Q: The target is a UPF0033 domain-containing protein from Chloroflexota, possibly just one domain of it: MDRRQSDRTYQLIGCPDFLSHRKGIPMALKQLDVRGEICPYPMMKTVQALKKLSPADQGLEVITDHAPALETIPTQAARLGYQATIEETGSPEWRITLTRS

The starting binder is a nanobody, numbered sequentially rather than by an antibody scheme: QVQLVESGGGLVQAGGSLRLSCAASGRLSRRASFGWFRQAPGKEREIVGAILSSGYFTYYADSVRGRVTISRDYAQNTVYLQMNSLKPEDTAVYYCAANEKRIIKVNGGSEPYDYWGQGTQVTVSS

Structure prediction before any mutation:
């Protein structure tokens, strides 16, 4: 039931027993959709989102259709202590997953 | 079943160049993504670079950036690692790796690769 958390980090309403203590929101990746955006906005928004992550967040998934972001986003995320993977999800569309080590 | 076979390793002087090849055989999809890795004695295996299945993007580790190039021959299902300006620190066993998930890791790690070659030794003398 509780497969993925988005920017909706509010308490999950209607989830059984796990909500009774609501302290432990499952560690999840926040999502950032920057499709349709071009330099510098995919990288800039990604850095801003990474800096706003709470300790409970494992990282960020960034969806982009801007090929230069494939270089700039991982480079800047590494400076913030994030590892990166890149998945081809369309043509042209990529998912960049940024996680703490 | 998939086999990856590296070749092109050997002994080379510092400042020299070497081209490694990774021939893929068997039923590996032409949509596979490839990575090149290396492991020096006493060190953890580290990524050298990776190429997405489409070829639209190549990643290079900072330690080799500007000195290596990854390319792919789709007709022969072969991936190359061209290494220039070699340094003694580049001495390692070099491995080719592949997955069929169209994913590359750009910061360390051997995930998500499912197939690995047996490696080829590169030795750079001073």
């Amino acid at each position: 039931m509780d497969r993925r958390q988005s920017d909706r980090t509010y308490q999950l309403i209607g989830c059984p027993d796990f909500l009774s203590h609501r302290k432990g929101i499952p560690m999840a990746l926040k999502q950032l959709d920057v499709r349709g955006e071009i330099c510098p906005y995919p990288m800039m928004k990604t850095v801003q989102a990474l800096k706003k992550l709470s300790p409970a967040d494992q990282g960020l998934e960034v969806i982009t259709d801007h090929a230069p972001a494939l270089e700039t986003i991982p480079t800047q995320a590494a400076r913030l202590g994030y590892q990166a993977t890149i998945e081809e999800t369309g043509s042209p569309e990529w998912r960049i997953t940024l996680t703490r080590s | 079943q998939v086999q990856l076979v590296e070749s092109g390793g050997g002994l080379v002087q510092a400042g020299g160049s070497l081209r490694l090849s990774c021939a893929a055989s068997g039923r590996l999809s032409r949509r596979a993504s490839f990575g090149w890795f290396r492991q020096a004695p006493g060190k953890e295996r580290e990524i050298v670079g990776a190429i997405l299945s489409s070829g639209y993007f190549t990643y290079y580790a900072d330690s080799v950036r500007g000195r290596v190039t990854i390319s792919r021959d789709y007709a022969q299902n072969t991936v190359y690692l061209q290494m220039n300006s070699l340094k003694p620190e580049d001495t390692a066993v070099y491995y080719c790796a592949a997955n069929e998930k169209r994913i590359i890791k750009v910061n360390g790690g051997s995930e998500p690769y499912d197939y690995w070659g047996q490696g080829t030794q590169v030795t750079v003398s001073s």

Where do they meet?

A: Nothing here is measured in a lab; the structures and the verdicts all come from computation. The site comprises the target's helical Leu70, Glu71 and Pro74, its Gln83–Glu88 strand, and Trp94.

The nanobody's CDR3 runs along that strand: Arg102, Ile104 and Val106 form backbone hydrogen bonds with target Glu88, Ile86 and Ala84, respectively. In CDR2, Ser53 and Ser54 hydrogen-bond to Glu88, and Phe57 rests against Leu70, Glu71 and Ile86. Substitutions are always in the nanobody, and "the parent" is the best design so far.

Q: Would the mutant with p.Phe57Leu, p.Ile103Val and p.Lys105Thr be preferred over the parent?

A: No, the parent is predicted to bind better. Leu57 keeps target Leu70 and Ile86 but loses Glu71. Val103 still meets Glu87, while Thr105 gives up lysine's hydrogen bond to Gln83. The shorter side chains probably cover the site less well, despite new contacts elsewhere, including a salt bridge from nanobody Asp62 to target Arg79.

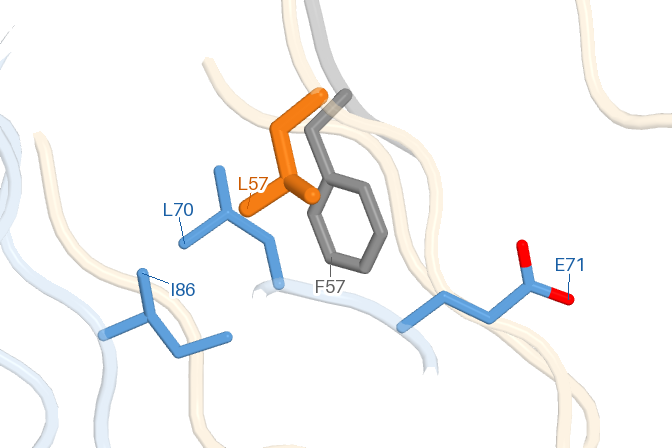
p.Phe57Leu beside target Leu70, Glu71 and Ile86, with the old side chain gray, the new one orange and target residues blue. Only one of the repeated predictions is pictured each time, with dashes for its possible hydrogen bonds; the discussion ignores those that don't recur across predictions.

Q: Give me a call on p.Ser54Asp, p.Phe57Met, p.Ile103Thr and p.Lys105Tyr: keep, cut or indifferent?

A: Cut; predicted binding worsens sharply, and no reliable complex emerges. Aspartate would put negative charge where Ser54 bonds to target Glu88. Repulsion is plausible, but the other substitutions could contribute.

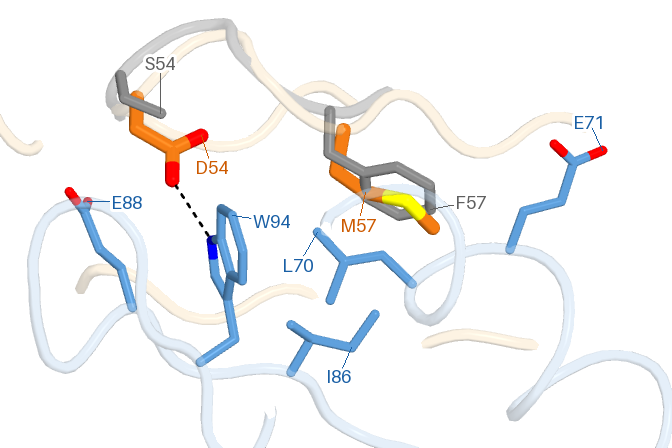
p.Phe57Met and p.Ser54Asp with target Leu70, Glu71, Ile86, Glu88 and Trp94.

Q: Are p.Ser53Gly, p.Tyr56His and p.Ile104Gly together predicted to strengthen or weaken binding?

A: To weaken it greatly, leaving the docking uncertain. Gly53 has no hydroxyl to offer target Glu88, and histidine alters the ring lying against Trp94. Gly104 could still pair with Ile86, but its flexibility may loosen the strand.

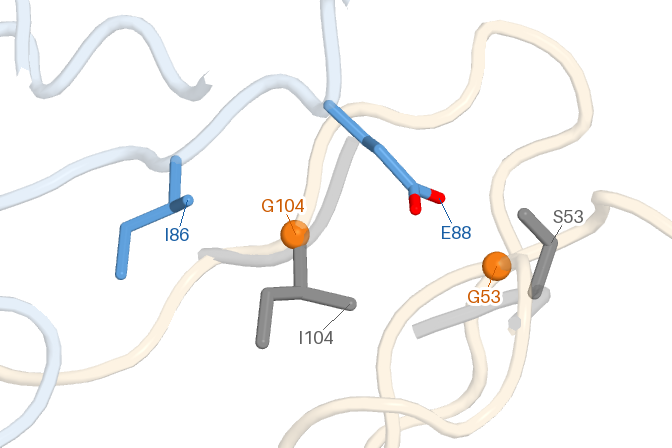
p.Ile104Gly and p.Ser53Gly with target Ile86 and Glu88.

Q: Briefly: p.Ser53His, p.Phe57Pro, p.Arg102Lys and p.Val106Ile, and binding?

A: They impair predicted binding, and the mutant has no trustworthy placement. Proline removes the ring that covers target Leu70 and Ile86 and constrains CDR2, making it one suspect among the four.

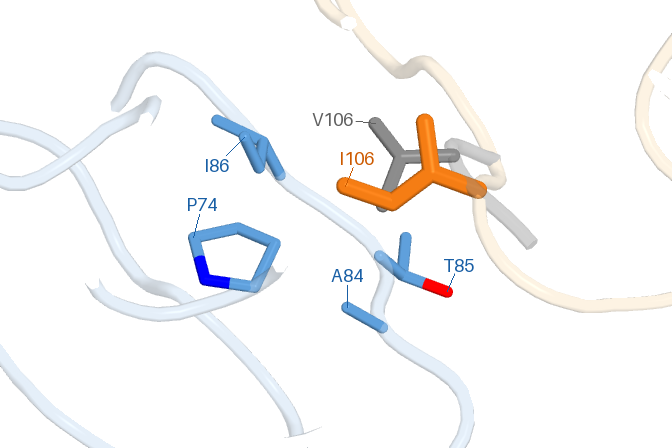
p.Val106Ile with target Pro74, Ala84, Thr85 and Ile86.

Q: Is binding enhanced by p.Ser54Pro, p.Phe57Tyr, p.Arg102Lys and p.Val106Trp?

A: No, predicted binding is much diminished, with no convincing arrangement. Proline lacks both the hydroxyl and the backbone NH that serine can offer target Glu88. Tryptophan may also crowd valine's spot among Pro74, Ala84 and Ile86.

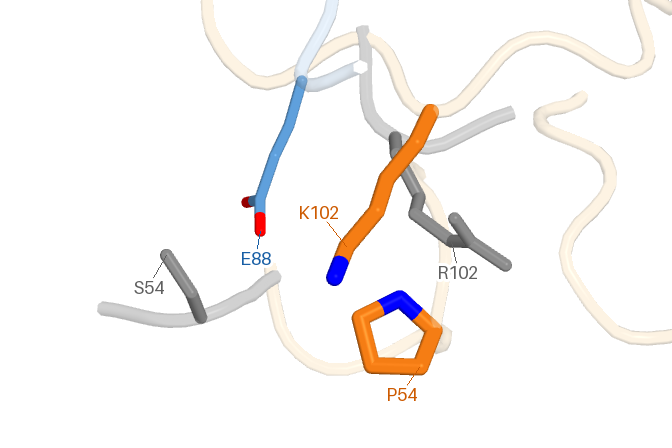
p.Arg102Lys and p.Ser54Pro beside target Glu88.

Q: Claim: the mutant with p.Ser54Trp, p.Phe57His, p.Ile103Phe and p.Asn107Ala beats the parent. Agree or disagree?

A: Disagree; it is expected to bind far worse, and its position is unresolved. Bulky rings replace Ser54 at target Glu88 and Ile103 at Glu87, His57 brings polarity to a largely hydrophobic patch, and Ala107 trims the side chain touching Gln83. Their separate effects are unknown.

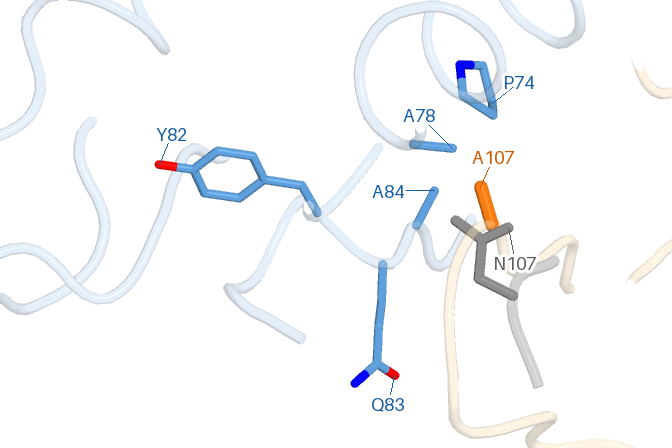
p.Asn107Ala with target Pro74, Ala78, Tyr82, Gln83 and Ala84.

Q: Would the mutant with p.Tyr56Ala, p.Lys105Ile and p.Val106Ile be preferred?

A: Yes, it is predicted to bind better and becomes the parent. Ile105 lies against target Gln83 and Thr85 without lysine's hydrogen bond, while Ile106 keeps all of valine's contacts. Isoleucine favors extended strands and adds hydrophobic surface, which may help. Ala56 only grazes Trp94 and Asn107 slips off Gln83, so neither earlier contact seems essential.

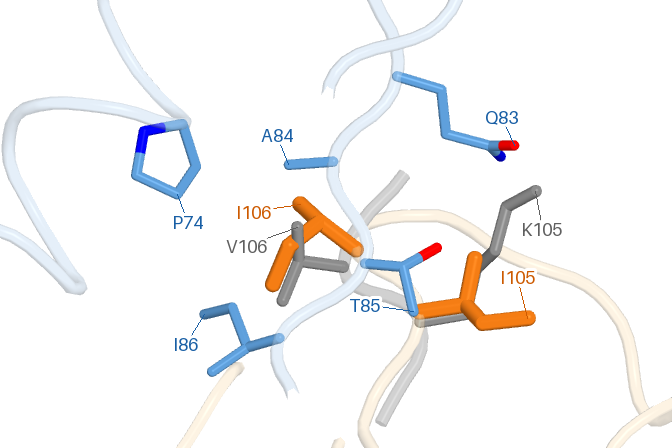
p.Val106Ile and p.Lys105Ile with target Pro74 and Gln83 through Ile86.

Q: Keep, cut or indifferent on p.Leu52Phe with p.Ile105Tyr?

A: Cut; modelled binding worsens greatly. Leu52 packs on target Glu88 alone, whereas phenylalanine also reaches Ile86, Glu87 and Trp94. However, Ser53 loses its hydrogen bonds to Glu88, Ser54 loses its backbone bond there, and Tyr105 keeps Thr85 but leaves Gln83. The extra bulk may push CDR2 out of place.

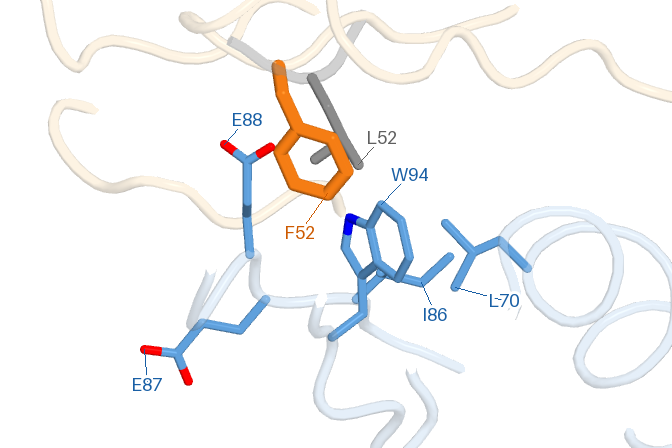
p.Leu52Phe with target Leu70, Ile86, Glu87, Glu88 and Trp94.

Q: Do p.Arg30Ser and p.Asn107Gly strengthen or weaken binding?

A: They are predicted to strengthen it, and both carry forward. The contacts don't explain why: CDR1 position 30 has no lasting target contact before or after, Gly107 drops a faint touch on Gln83, and Ser53 loses its backbone bond to Glu88.

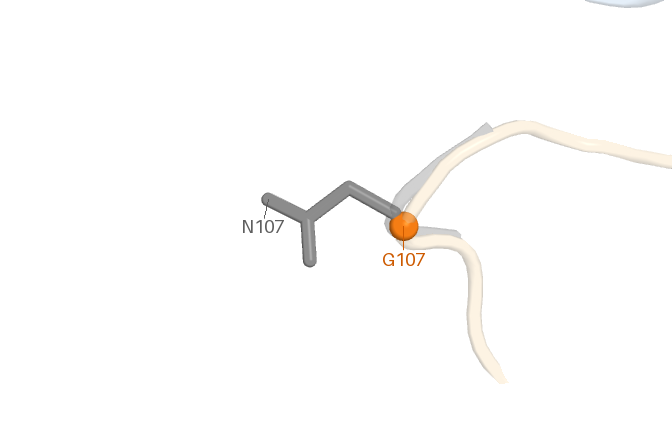
p.Asn107Gly, with no target residue near enough to be drawn.

Q: Briefly: p.Lys101Arg, p.Ile103Thr and p.Ile106Leu?

A: They severely impair predicted binding. Arg101 merely brushes target Glu87, as lysine does, and Leu106 retains isoleucine's contacts. The clearest loss is at 103, where isoleucine packs against Thr85 and Glu87 but the smaller, polar threonine hardly reaches them. That may outweigh Ser53's recovered backbone bond.

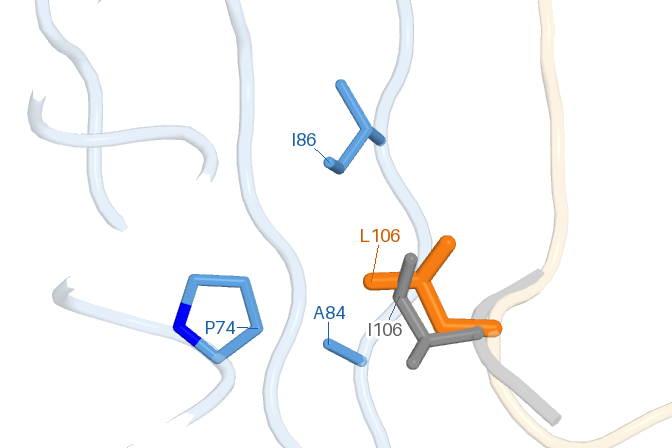
p.Ile106Leu with target Pro74, Ala84 and Ile86.

Q: Is binding enhanced by p.Ser54Asn, p.Phe57Tyr, p.Thr58Lys and p.Ile105Asn?

A: No, the computed binding is greatly diminished. Asn54 still hydrogen-bonds to target Glu88, but loses the backbone bond. Tyr57 loses Glu71, Asn105 trades packing on Gln83 and Thr85 for glancing contacts, and position 58 stays uninvolved. Several small losses probably add up.

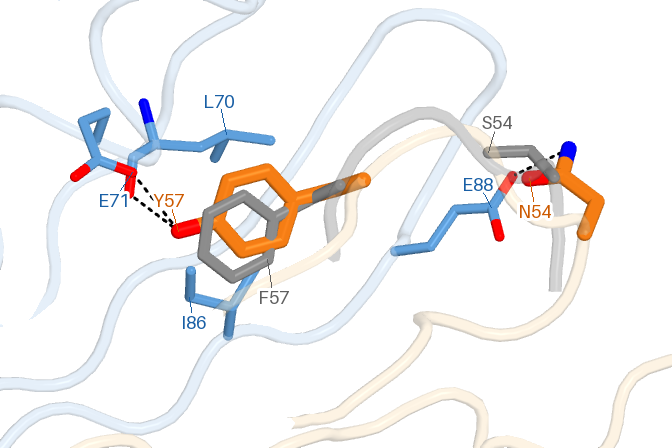
p.Phe57Tyr and p.Ser54Asn with target Leu70, Glu71, Ile86 and Glu88.

Q: Claim: p.Arg31Asn, p.Phe34Met, p.Ser53Arg and p.Ile106Leu make a better binder. Agree?

A: Agree, it is predicted to bind better and becomes the parent. Arg53 turns serine's hydrogen bond with target Glu88 into a salt bridge. Leu106 keeps its packing and adds a backbone hydrogen bond to Gln83, although Ile105 eases off that residue. CDR1 positions 31 and 34 make no steady contact either way. Charge pairing is an appealing explanation, but no substitution is isolated, and Leu106 also appears in a much poorer mutant.

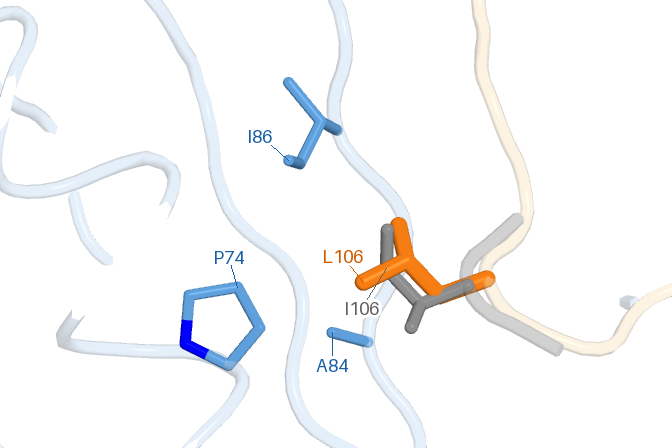
p.Ile106Leu among target Pro74, Ala84 and Ile86.

Q: Would the mutant with p.Leu52Glu, p.Arg53Ile, p.Arg102Asn and p.Gly108Tyr be preferred?

A: No, the parent is predicted to bind far better, and the mutant has no dependable docking. Two positive charges near target Glu88 disappear, including its salt-bridge partner, while a negative one arrives at 52. That probably suits this acidic spot poorly. Tyr108 also adds bulk near Gln83.

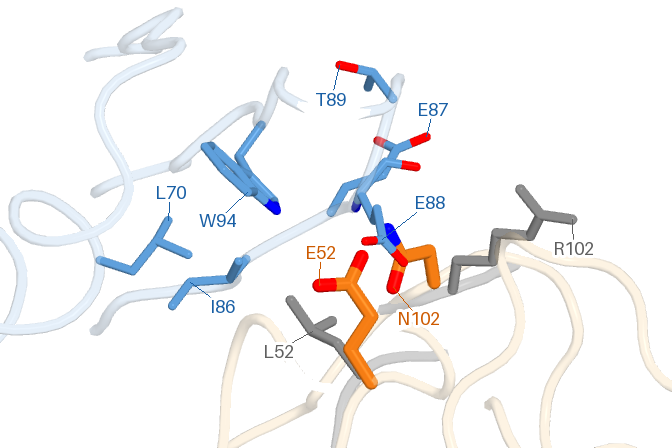
p.Arg102Asn and p.Leu52Glu, overlaid on the parent's pose, with target Leu70, Ile86 through Thr89, and Trp94.

Q: Your call on p.Ala56Gly, p.Phe57Arg, p.Arg102Leu and p.Ile105Pro?

A: Cut; predicted binding falls steeply, with no credible complex. Gly56 removes the methyl now resting on target Trp94, Arg57 brings charge to Leu70 and Ile86, and Leu102 removes charge near Glu88. Pro105 may also distort the paired strand.

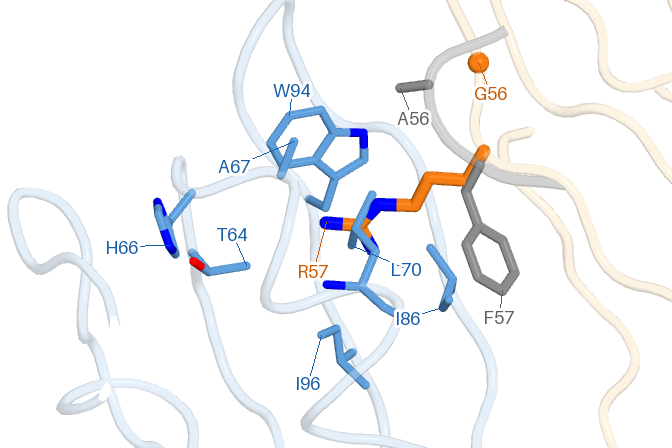
p.Phe57Arg and p.Ala56Gly, overlaid on the parent's pose, with target residues including Leu70, Ile86 and Trp94.

Q: Do p.Leu52Ile, p.Arg102Lys, p.Ile104Val and p.Leu106Phe strengthen or weaken binding?

A: They are predicted to weaken it greatly, and no placement is reliable. The substitutions look conservative, but three fall on residues whose backbones pair with the target strand. Phenylalanine may also fit poorly beside target Pro74 and Ile86, though the cause is uncertain.

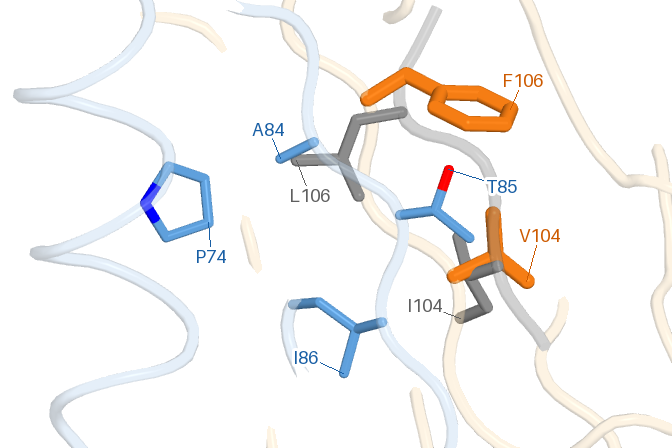
p.Leu106Phe and p.Ile104Val with target Pro74, Ala84, Thr85 and Ile86.

Q: Briefly: p.Arg53Lys, p.Arg102Gln, p.Ile105Thr and p.Leu106Met?

A: They greatly impair predicted binding. Lys53 loses the salt bridge to target Glu88 despite keeping the charge, and Met106 loses Pro74. Gln102 retains its backbone bond, and Thr105 gains packing on Gln83 and a hydrogen bond to Thr85, but these apparently don't compensate.

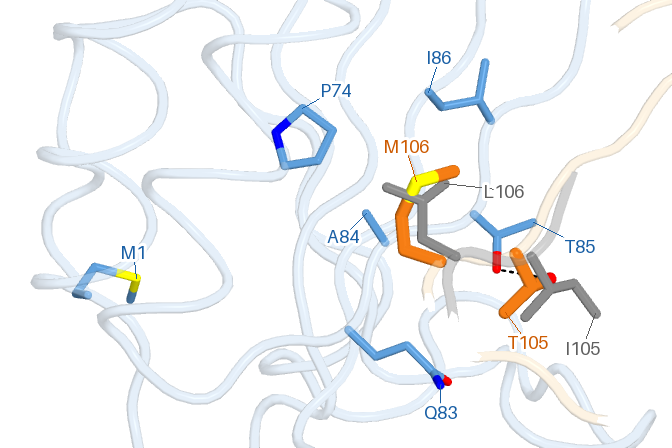
p.Leu106Met and p.Ile105Thr with target residues including Pro74 and Gln83 through Ile86.

Q: Which design is best overall?

A: The one carrying p.Arg30Ser, p.Arg31Asn, p.Phe34Met, p.Ser53Arg, p.Tyr56Ala, p.Lys105Ile, p.Val106Leu and p.Asn107Gly. It is predicted to bind far better than the start, with a confidently modelled interface.

Its sequence is: QVQLVESGGGLVQAGGSLRLSCAASGRLSSNASMGWFRQAPGKEREIVGAILRSGAFTYYADSVRGRVTISRDYAQNTVYLQMNSLKPEDTAVYYCAANEKRIIILGGGSEPYDYWGQGTQVTVSS

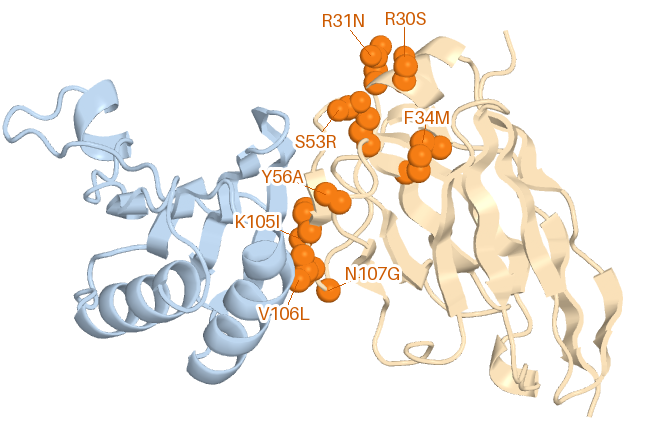
The final complex, target pale blue and nanobody pale orange, with side chains that differ from the start as orange spheres.

Q: What does this target want from a binder?

A: The predictions favor a CDR3 paired with the target strand, through the backbones of Arg102, Ile104 and Leu106. They favor isoleucine at 103 and 105, and a medium, branched hydrophobic side chain at 106 against target Pro74, Ala84 and Ile86. In CDR2, they favor Arg53 and Ser54 holding target Glu88, and Phe57 covering Leu70, Glu71 and Ile86. Alanine suffices at 56, against Trp94.

They disfavor negative charge near Glu88, aromatic bulk at 52, 54 or 106, glycine or proline within the paired strand, and replacing Phe57 or Arg102. Since every mutant combines substitutions, these single-position preferences remain inferences.